Side-chain swaps in a nanobody designed against an ArsR family regulator

The target is a bacterial transcriptional regulator of the ArsR family, with this sequence: MRFDELIHQPTRLRIMAYLRGLGTEAQVEFGTLQKALELTEGNLSRHLSKLEEAGYVAIEKGYSGKRPRTWIRLTGTGADAFDRHLAALEALAQQARSQRAPTENRSREETHEDR

The binder is a nanobody, which starts as: EVQLLESGGGLVQAGDSLRLSCAASGRTFKNYFMGWFRQAPGKEREFVAAINWNGRRTYYADSVKGRFTISRDNAKNTVYLQMNSLKPEDTAIYYCAAGRDSAIVSFRDEESYNYWGQGTQVTVSS

Co-folded model of the target and the binder:
């Protein structure tokens, strides 16, 4: 299992996790995402640009009331990449738990490694 | 506000096509994302298709993918549902819906849509 270096950055990890919770058929307004993650406008904008370049998010124009607004959506590619990254994190966590508390389980059997 | 009126429903045979229209009046149509839902007798209303403000993103229920196409004409304030290869299970009242003013939009969820038409009946005989 390999970590996704783009997703593993703490701020981008939080962005991707939030969007994954909404699903690929939902979208969130920029200011709402900013508030939810407690990010500055510039910080959020920079990280979204990097995620968009990788094809993990889409940035779309839309409306909230009469005002034009920027909307952020998780792509299918982004959802797949996040799910793979989460699986890698889960595997690492399981490895650490097996090493700390080897009781009924063999620790090596609970560890998944690239071969 | 916006008022929505569906048309184009009717009785057809399995395998036929129908095109539903939904005319919007009142406010600027381009400000709304649009959806089609349907309700068969004795069942809960279910999602059929949705389209975003500019028509570049569309969403479909799995049961209609490849057979139905949603589109919009912002100049005519109209959203369409082209229904091909109709099956008896497509028999339902079809509702047009419009939404805006949400901080988070889930295109499949009825709760994202603020305005609803009265519905048009589609009946598909075998």
């Amino acid at each position: 299992m390999r970590f996704d270096e783009l997703i593993h950055q703490p701020t981008r990890l939080r962005i991707m996790a939030y969007l994954r919770g909404l699903g690929t058929e939902a979208q969130v307004e920029f200011g709402t995402l900013q508030k939810a993650l407690e990010l500055t406008e510039g910080n959020l904008s920079r990280h979204l640009s990097k995620l968009e370049e990788a094809g993990y998010v889409a940035i779309e124009k839309g409306y909230s009331g009469k005002r034009p607004r920027t909307w952020i959506r998780l792509t299918g590619t982004g959802a797949d990449a996040f799910d793979r990254h989460l699986a890698a994190l889960e595997a690492l966590a399981q490895q650490a738990r097996s090493q700390r508390a080897p009781t009924e389980n063999r620790s090596r059997e609970e560890t998944h490694e690239d071969r | 506000e916006v008022q929505l009126l569906e048309s184009g429903g009717g009785l057809v045979q399995a395998g036929d096509s129908l095109r539903l229209s939904c005319a919007a009046s009142g406010r600027t149509f381009k400000n709304y994302f649009m959806g089609w839902f349907r309700q068969a007798p004795g069942k809960e209303r279910e999602f059929v298709a949705a389209i975003n403000w500019n028509g570049r993103r569309t969403y479909y229920a799995d049961s209609v993918k490849g057979r139905f196409t949603i589109s919009r004409d912002n100049a005519k304030n109209t959203v369409y549902l082209q229904m091909n290869s109709l099956k008896p299970e497509d028999t339902a009242i079809y509702y047009c819906a419009a939404g805006r003013d949400s901080a988070i939009v889930s295109f499949r969820d009825e709760e994202s849509y603020n305005y609803w038409g009265q519905g048009t009946q589609v009946t598909v005989s075998s």

The site centres on target strand residues A26 to E29, E60, K61, W71 and R73. Around them lie helix residues Y18, L22 and T32, loop residue E25 and the loop from G62 to K66. Numbering is sequential along each chain and follows no antibody scheme. All structures and binding outcomes here are computer predictions, not measurements. Each design modifies the best one so far, called the working design.

The first design makes two CDR3 swaps, A103->F and F107->L. A103 pairs backbones with target E29 and rests on T32, while F107 pairs backbones with target E25 and rests on Q27. The combination impairs predicted binding and is dropped. No reliable bound structure emerges, so contacts cannot explain the loss.

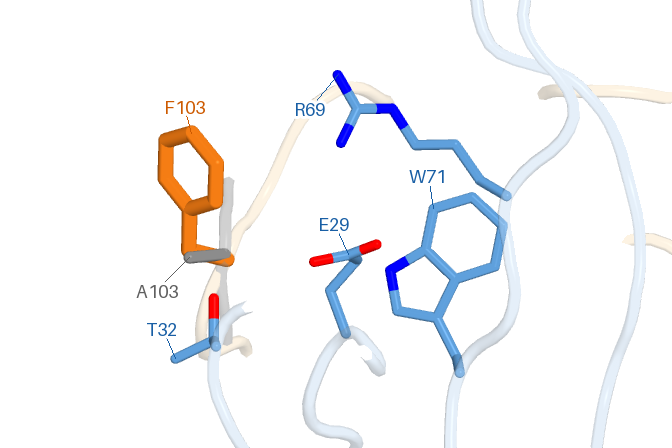
A103->F is shown with the old side chain in gray, the new one in orange and target E29, T32, R69 and W71 in blue. In every panel, a dashed line is a polar contact in that particular model; only those that persist from model to model count as bonds in the text.

W53->S replaces a CDR2 tryptophan lying against target Q27, G62 and W71. The predicted effect is neutral, and W53 stays. Serine makes no lasting contact, which suggests that the large ring contributes little net binding at this stage.

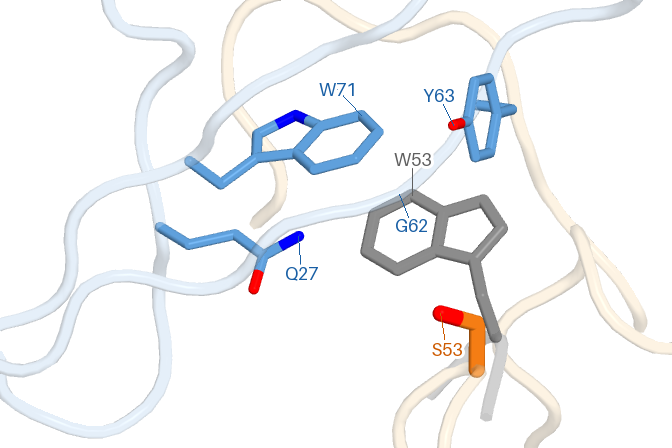
W53->S is shown with target Q27, G62, Y63 and W71.

The binder is next altered by R27->W, removing a CDR1 positive charge near target K66. Its modelled grip is about the same, so R27 remains. Tryptophan finds no steady partner, and any repulsion it relieves is probably minor.

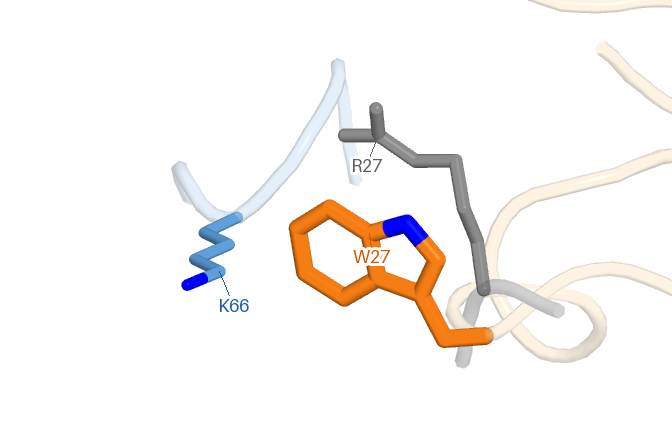
R27->W is shown with target K66.

R100->A shortens a CDR3 arginine that leans on target G65. The variant improves predicted binding and becomes the working design. Alanine only grazes G65, so the gain may come from removing a bulky, positive side chain beside the target loop that carries K66.

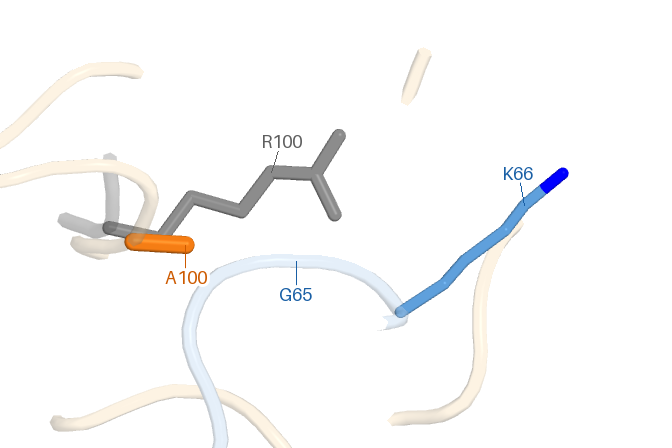
R100->A is shown with target G65 and K66.

A103->Q and S112->Q come together in CDR3, where A103 contacts target E29 and T32 and S112 has no steady partner. The pair strengthens computed binding, and both are kept. Q103 retains alanine's contacts, and Q112 makes none. Binder K30 and W53 now reach target Y63, and the S102 backbone bonds to target S64, while W53 loses target K61 and V105 stops packing against target Q27. A resettling of the loops may be responsible, though neither swap is isolated.

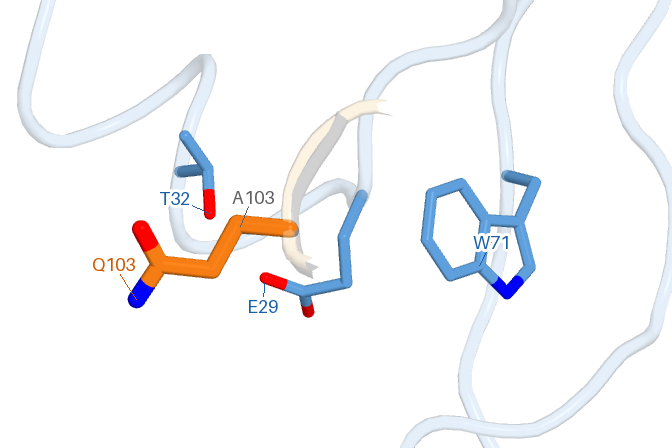
A103->Q is shown with target E29, T32 and W71.

V105->H changes a CDR3 valine that pairs backbones with target Q27 and sits against W71. The predicted effect is strongly unfavorable, and the swap is discarded. The binder cannot be placed with confidence. A rigid, polar ring may fit poorly where the two backbones meet.

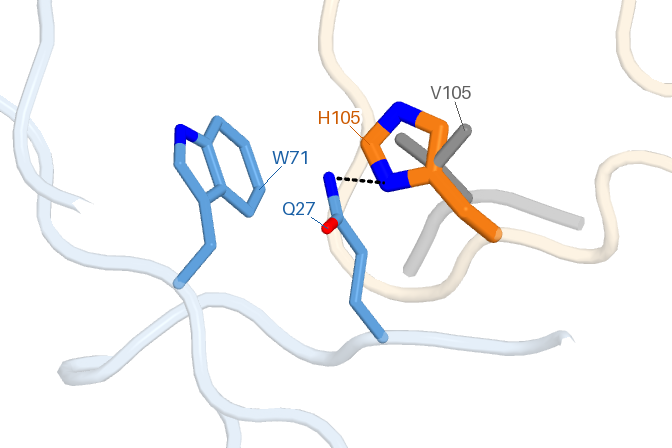
V105->H is shown with target Q27 and W71.

CDR3 is then altered by S106->R, at a serine that only brushes target E25 and A26. The modelled grip tightens, and R106 joins the working design. Arginine forms a hydrogen bond to the backbone of target L22, probably because it spans a distance that serine cannot.

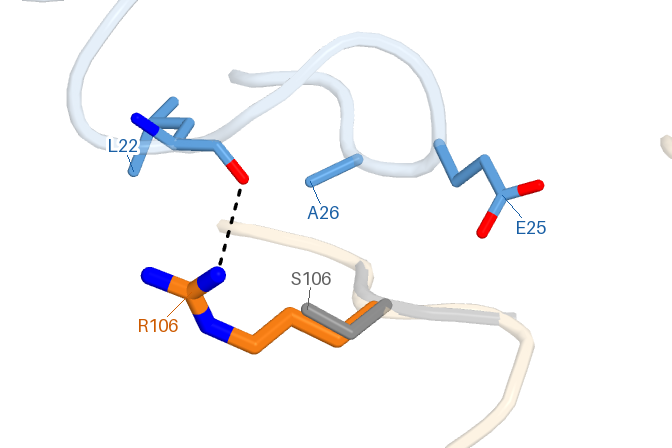
S106->R is shown with target L22, E25 and A26.

The next design combines N31->D in CDR1 with F107->R, E110->N and E111->D in CDR3. N31 touches target Y63 and F107 touches target Q27, while neither glutamate has a steady contact. The variant sharply reduces predicted binding and is set aside. It yields no dependable structure, but placing charges at two packing positions is a plausible cause.

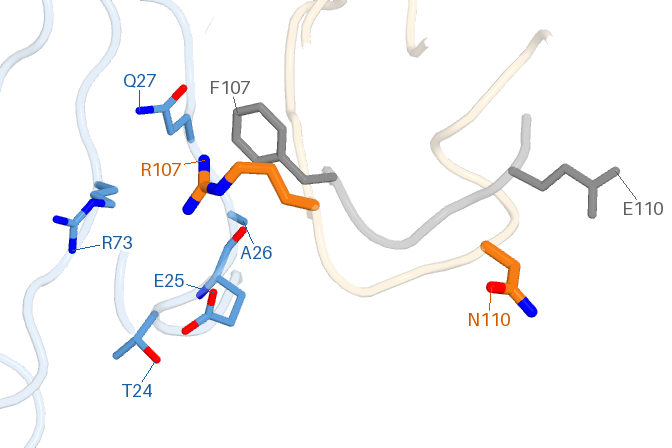
F107->R and E110->N are shown with target T24, E25, A26, Q27 and R73.

V105->M puts a longer, flexible hydrophobic side chain in place of the valine beside target Q27 and W71. The swap greatly impairs computed binding and is not adopted here. Methionine keeps the backbone bond and lies against both residues, while binder K30 loses target Y63. These modest changes do not readily explain so large a drop.

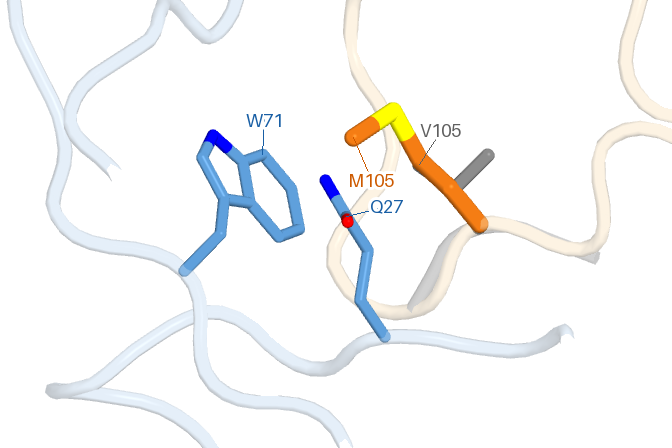
V105->M is shown with target Q27 and W71.

K30->R, W53->I, S102->T and F107->Y span all three CDRs. On the target, K30 touches Y63, W53 covers Q27, G62, Y63 and W71, the S102 backbone bonds to S64, and F107 meets Q27. The predicted effect is highly unfavorable, and the working design stands. With no trustworthy pose, the loss cannot be traced to any one swap.

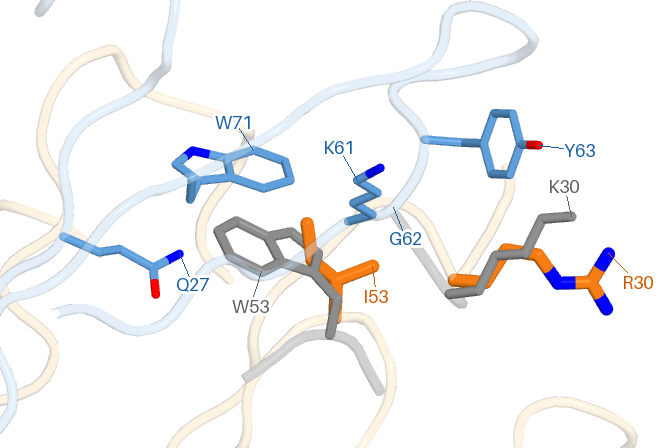
W53->I and K30->R are shown with target Q27, K61, G62, Y63 and W71.

CDR2 is altered by Y59->I, at a tyrosine resting against target E25. The binder's predicted hold tightens, and I59 is carried forward. Isoleucine still touches E25, while binder R57 stops packing against target E60. The contacts offer no clear reason for the gain.

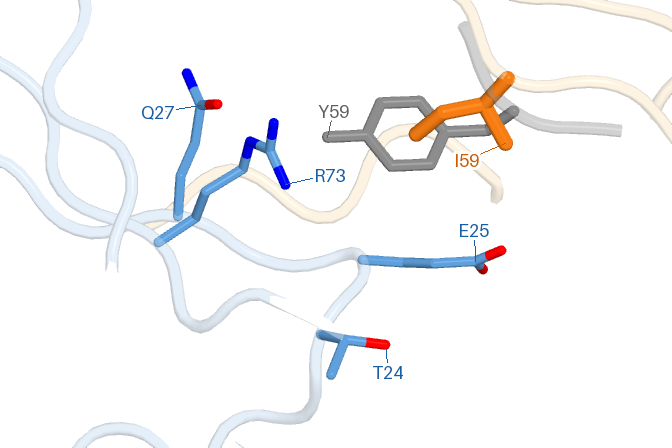
Y59->I is shown with target T24, E25, Q27 and R73.

V105->M is now made with I59 in place, where the valine still bonds to target Q27 and touches W71. The variant reduces predicted binding, so valine stays. Methionine preserves both contacts, and binder R57 gains a hydrogen bond to target Q27, leaving the loss unexplained.

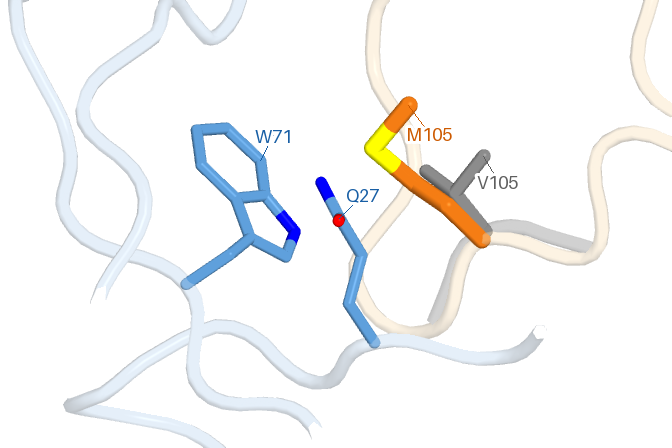
V105->M is shown beside target Q27 and W71.

I59->L moves the branch point of the side chain touching target E25. The swap hardly shifts computed binding, and I59 is retained. Leucine makes the same contact, which suggests that the exact aliphatic shape matters little here.

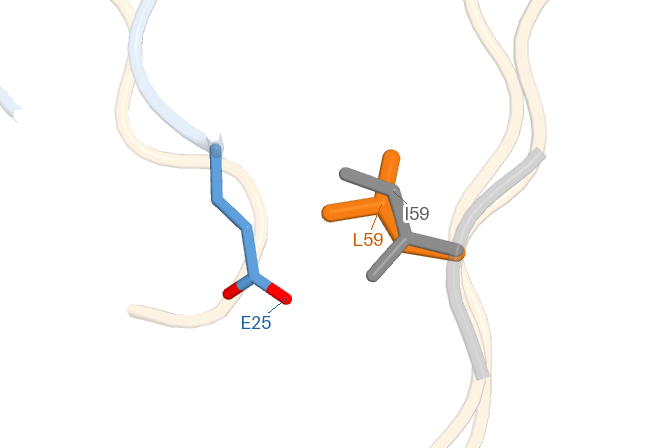
I59->L is shown with target E25.

W53->Y in CDR2 is paired with D101->N in CDR3. W53 lies against target G62, Y63 and W71, and D101 bonds to the backbone of target G65. The predicted effect is unfavorable, and neither is kept. Y53 touches target K61, G62 and W71, while N101 bonds to target S64. Binder N31 picks up the bond to G65, and V105 regains packing against target Q27. Since serine was tolerated at position 53, losing the aspartate's charge near target K66 may be the larger cost, but that swap is not tested alone.

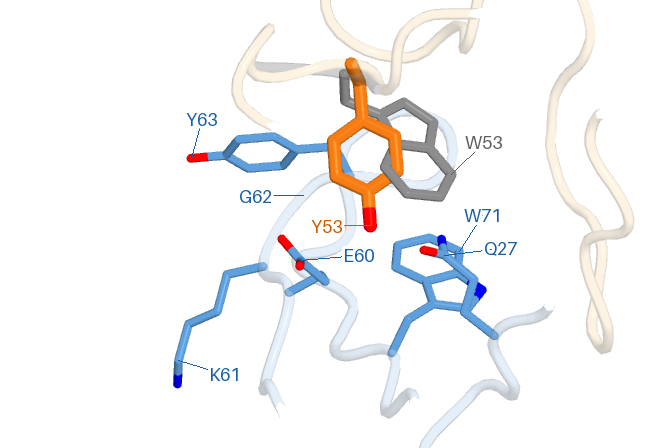
W53->Y is shown with target Q27, E60, K61, G62, Y63 and W71.

The binder is altered by N54->G and R57->T in CDR2, with S102->N and I104->Y in CDR3. On the target, N54 grazes K61, R57 lies against the like-charged R73, S102 bonds to S64, and I104 nestles against L22 and V28. The modelled grip loosens greatly, and the set is dropped. G54 now skims target E60, T57 bonds to it, the N102 backbone bonds to target W71, and Y104 bonds to target Y18 while also touching L22, V28 and T32. Further bonds form to target E25 and Q27, but D101 loses its bond to target G65. The bulkier tyrosine may displace CDR3, at a cost the added hydrogen bonds do not repay.

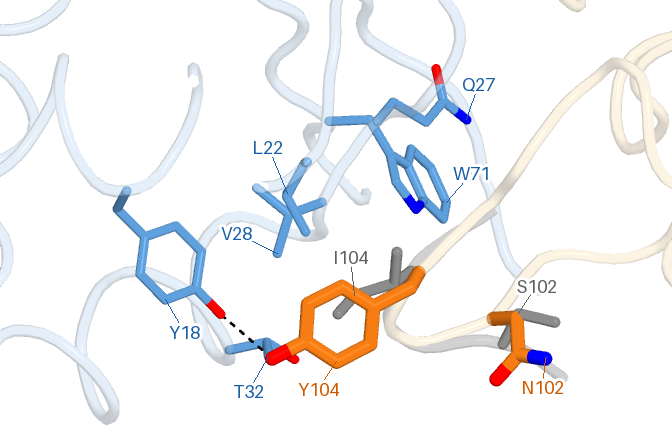
I104->Y and S102->N are shown with target Y18, L22, Q27, V28, T32 and W71.

G99->I, S102->V, V105->M and F107->Y all fall in CDR3. G99 has no steady contact, S102 bonds to target S64, V105 meets target Q27 and W71, and F107 rests on Q27. The variant improves predicted binding, and all four are kept. I99 makes no lasting contact, V102 and M105 preserve their backbone bonds, and M105 packs against both Q27 and W71. Y107 spreads across target E25, A26 and Q27. Elsewhere, W53 gains target E60 and I59 leaves target E25. Methionine alone was unfavorable twice, so its companions probably accommodate it or outweigh its cost.

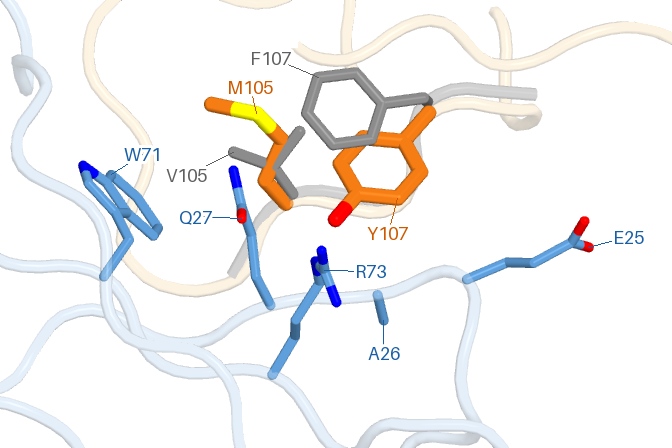
V105->M and F107->Y are shown with target E25, A26, Q27, W71 and R73.

This last design is the best overall, with a confidently modelled interface and far better predicted binding than the start. It carries Y59->I, G99->I, R100->A, S102->V, A103->Q, V105->M, S106->R, F107->Y and S112->Q, giving: EVQLLESGGGLVQAGDSLRLSCAASGRTFKNYFMGWFRQAPGKEREFVAAINWNGRRTIYADSVKGRFTISRDNAKNTVYLQMNSLKPEDTAIYYCAAIADVQIMRYRDEEQYNYWGQGTQVTVSS

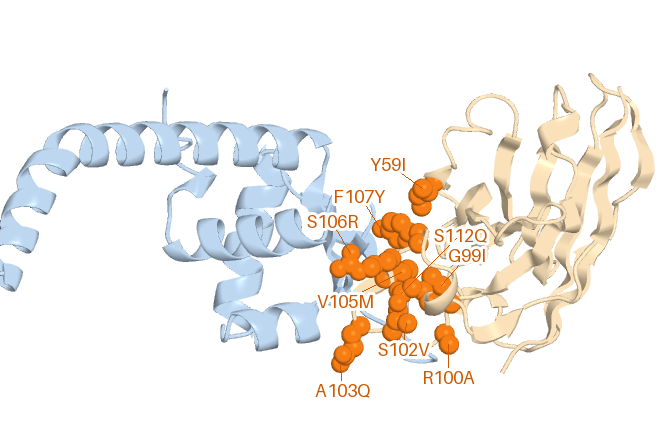
The final complex is shown with the target in pale blue, the binder in pale orange and the side chains that differ from the start as orange spheres.

The predictions favor a CDR3 that runs along the target strand, pairing backbones with E29 and Q27 through binder positions 103 and 105. Between them, isoleucine at 104 covers target L22 and V28. Position 105 suits a nonpolar side chain, with valine preferred unless methionine comes with the accompanying CDR3 swaps. Single swaps support a small residue at 100, an arginine at 106 that reaches the target L22 backbone, and an aliphatic residue at 59. The best design also has an aromatic ring at 107, D101 beside target S64 and G65, and salt bridges from R57 to target E60 and from R108 to target E25. Binder N31 and W53 cover target Y63, although the tryptophan appears dispensable in the starting design.

The predictions disfavor histidine at 105. Less certainly, because these swaps come in groups, they disfavor aromatic bulk at 103 or 104, loss of the ring at 107 and loss of the charge at 101. Extra contacts alone do not ensure better predicted binding, so each swap is best judged together with its neighbors.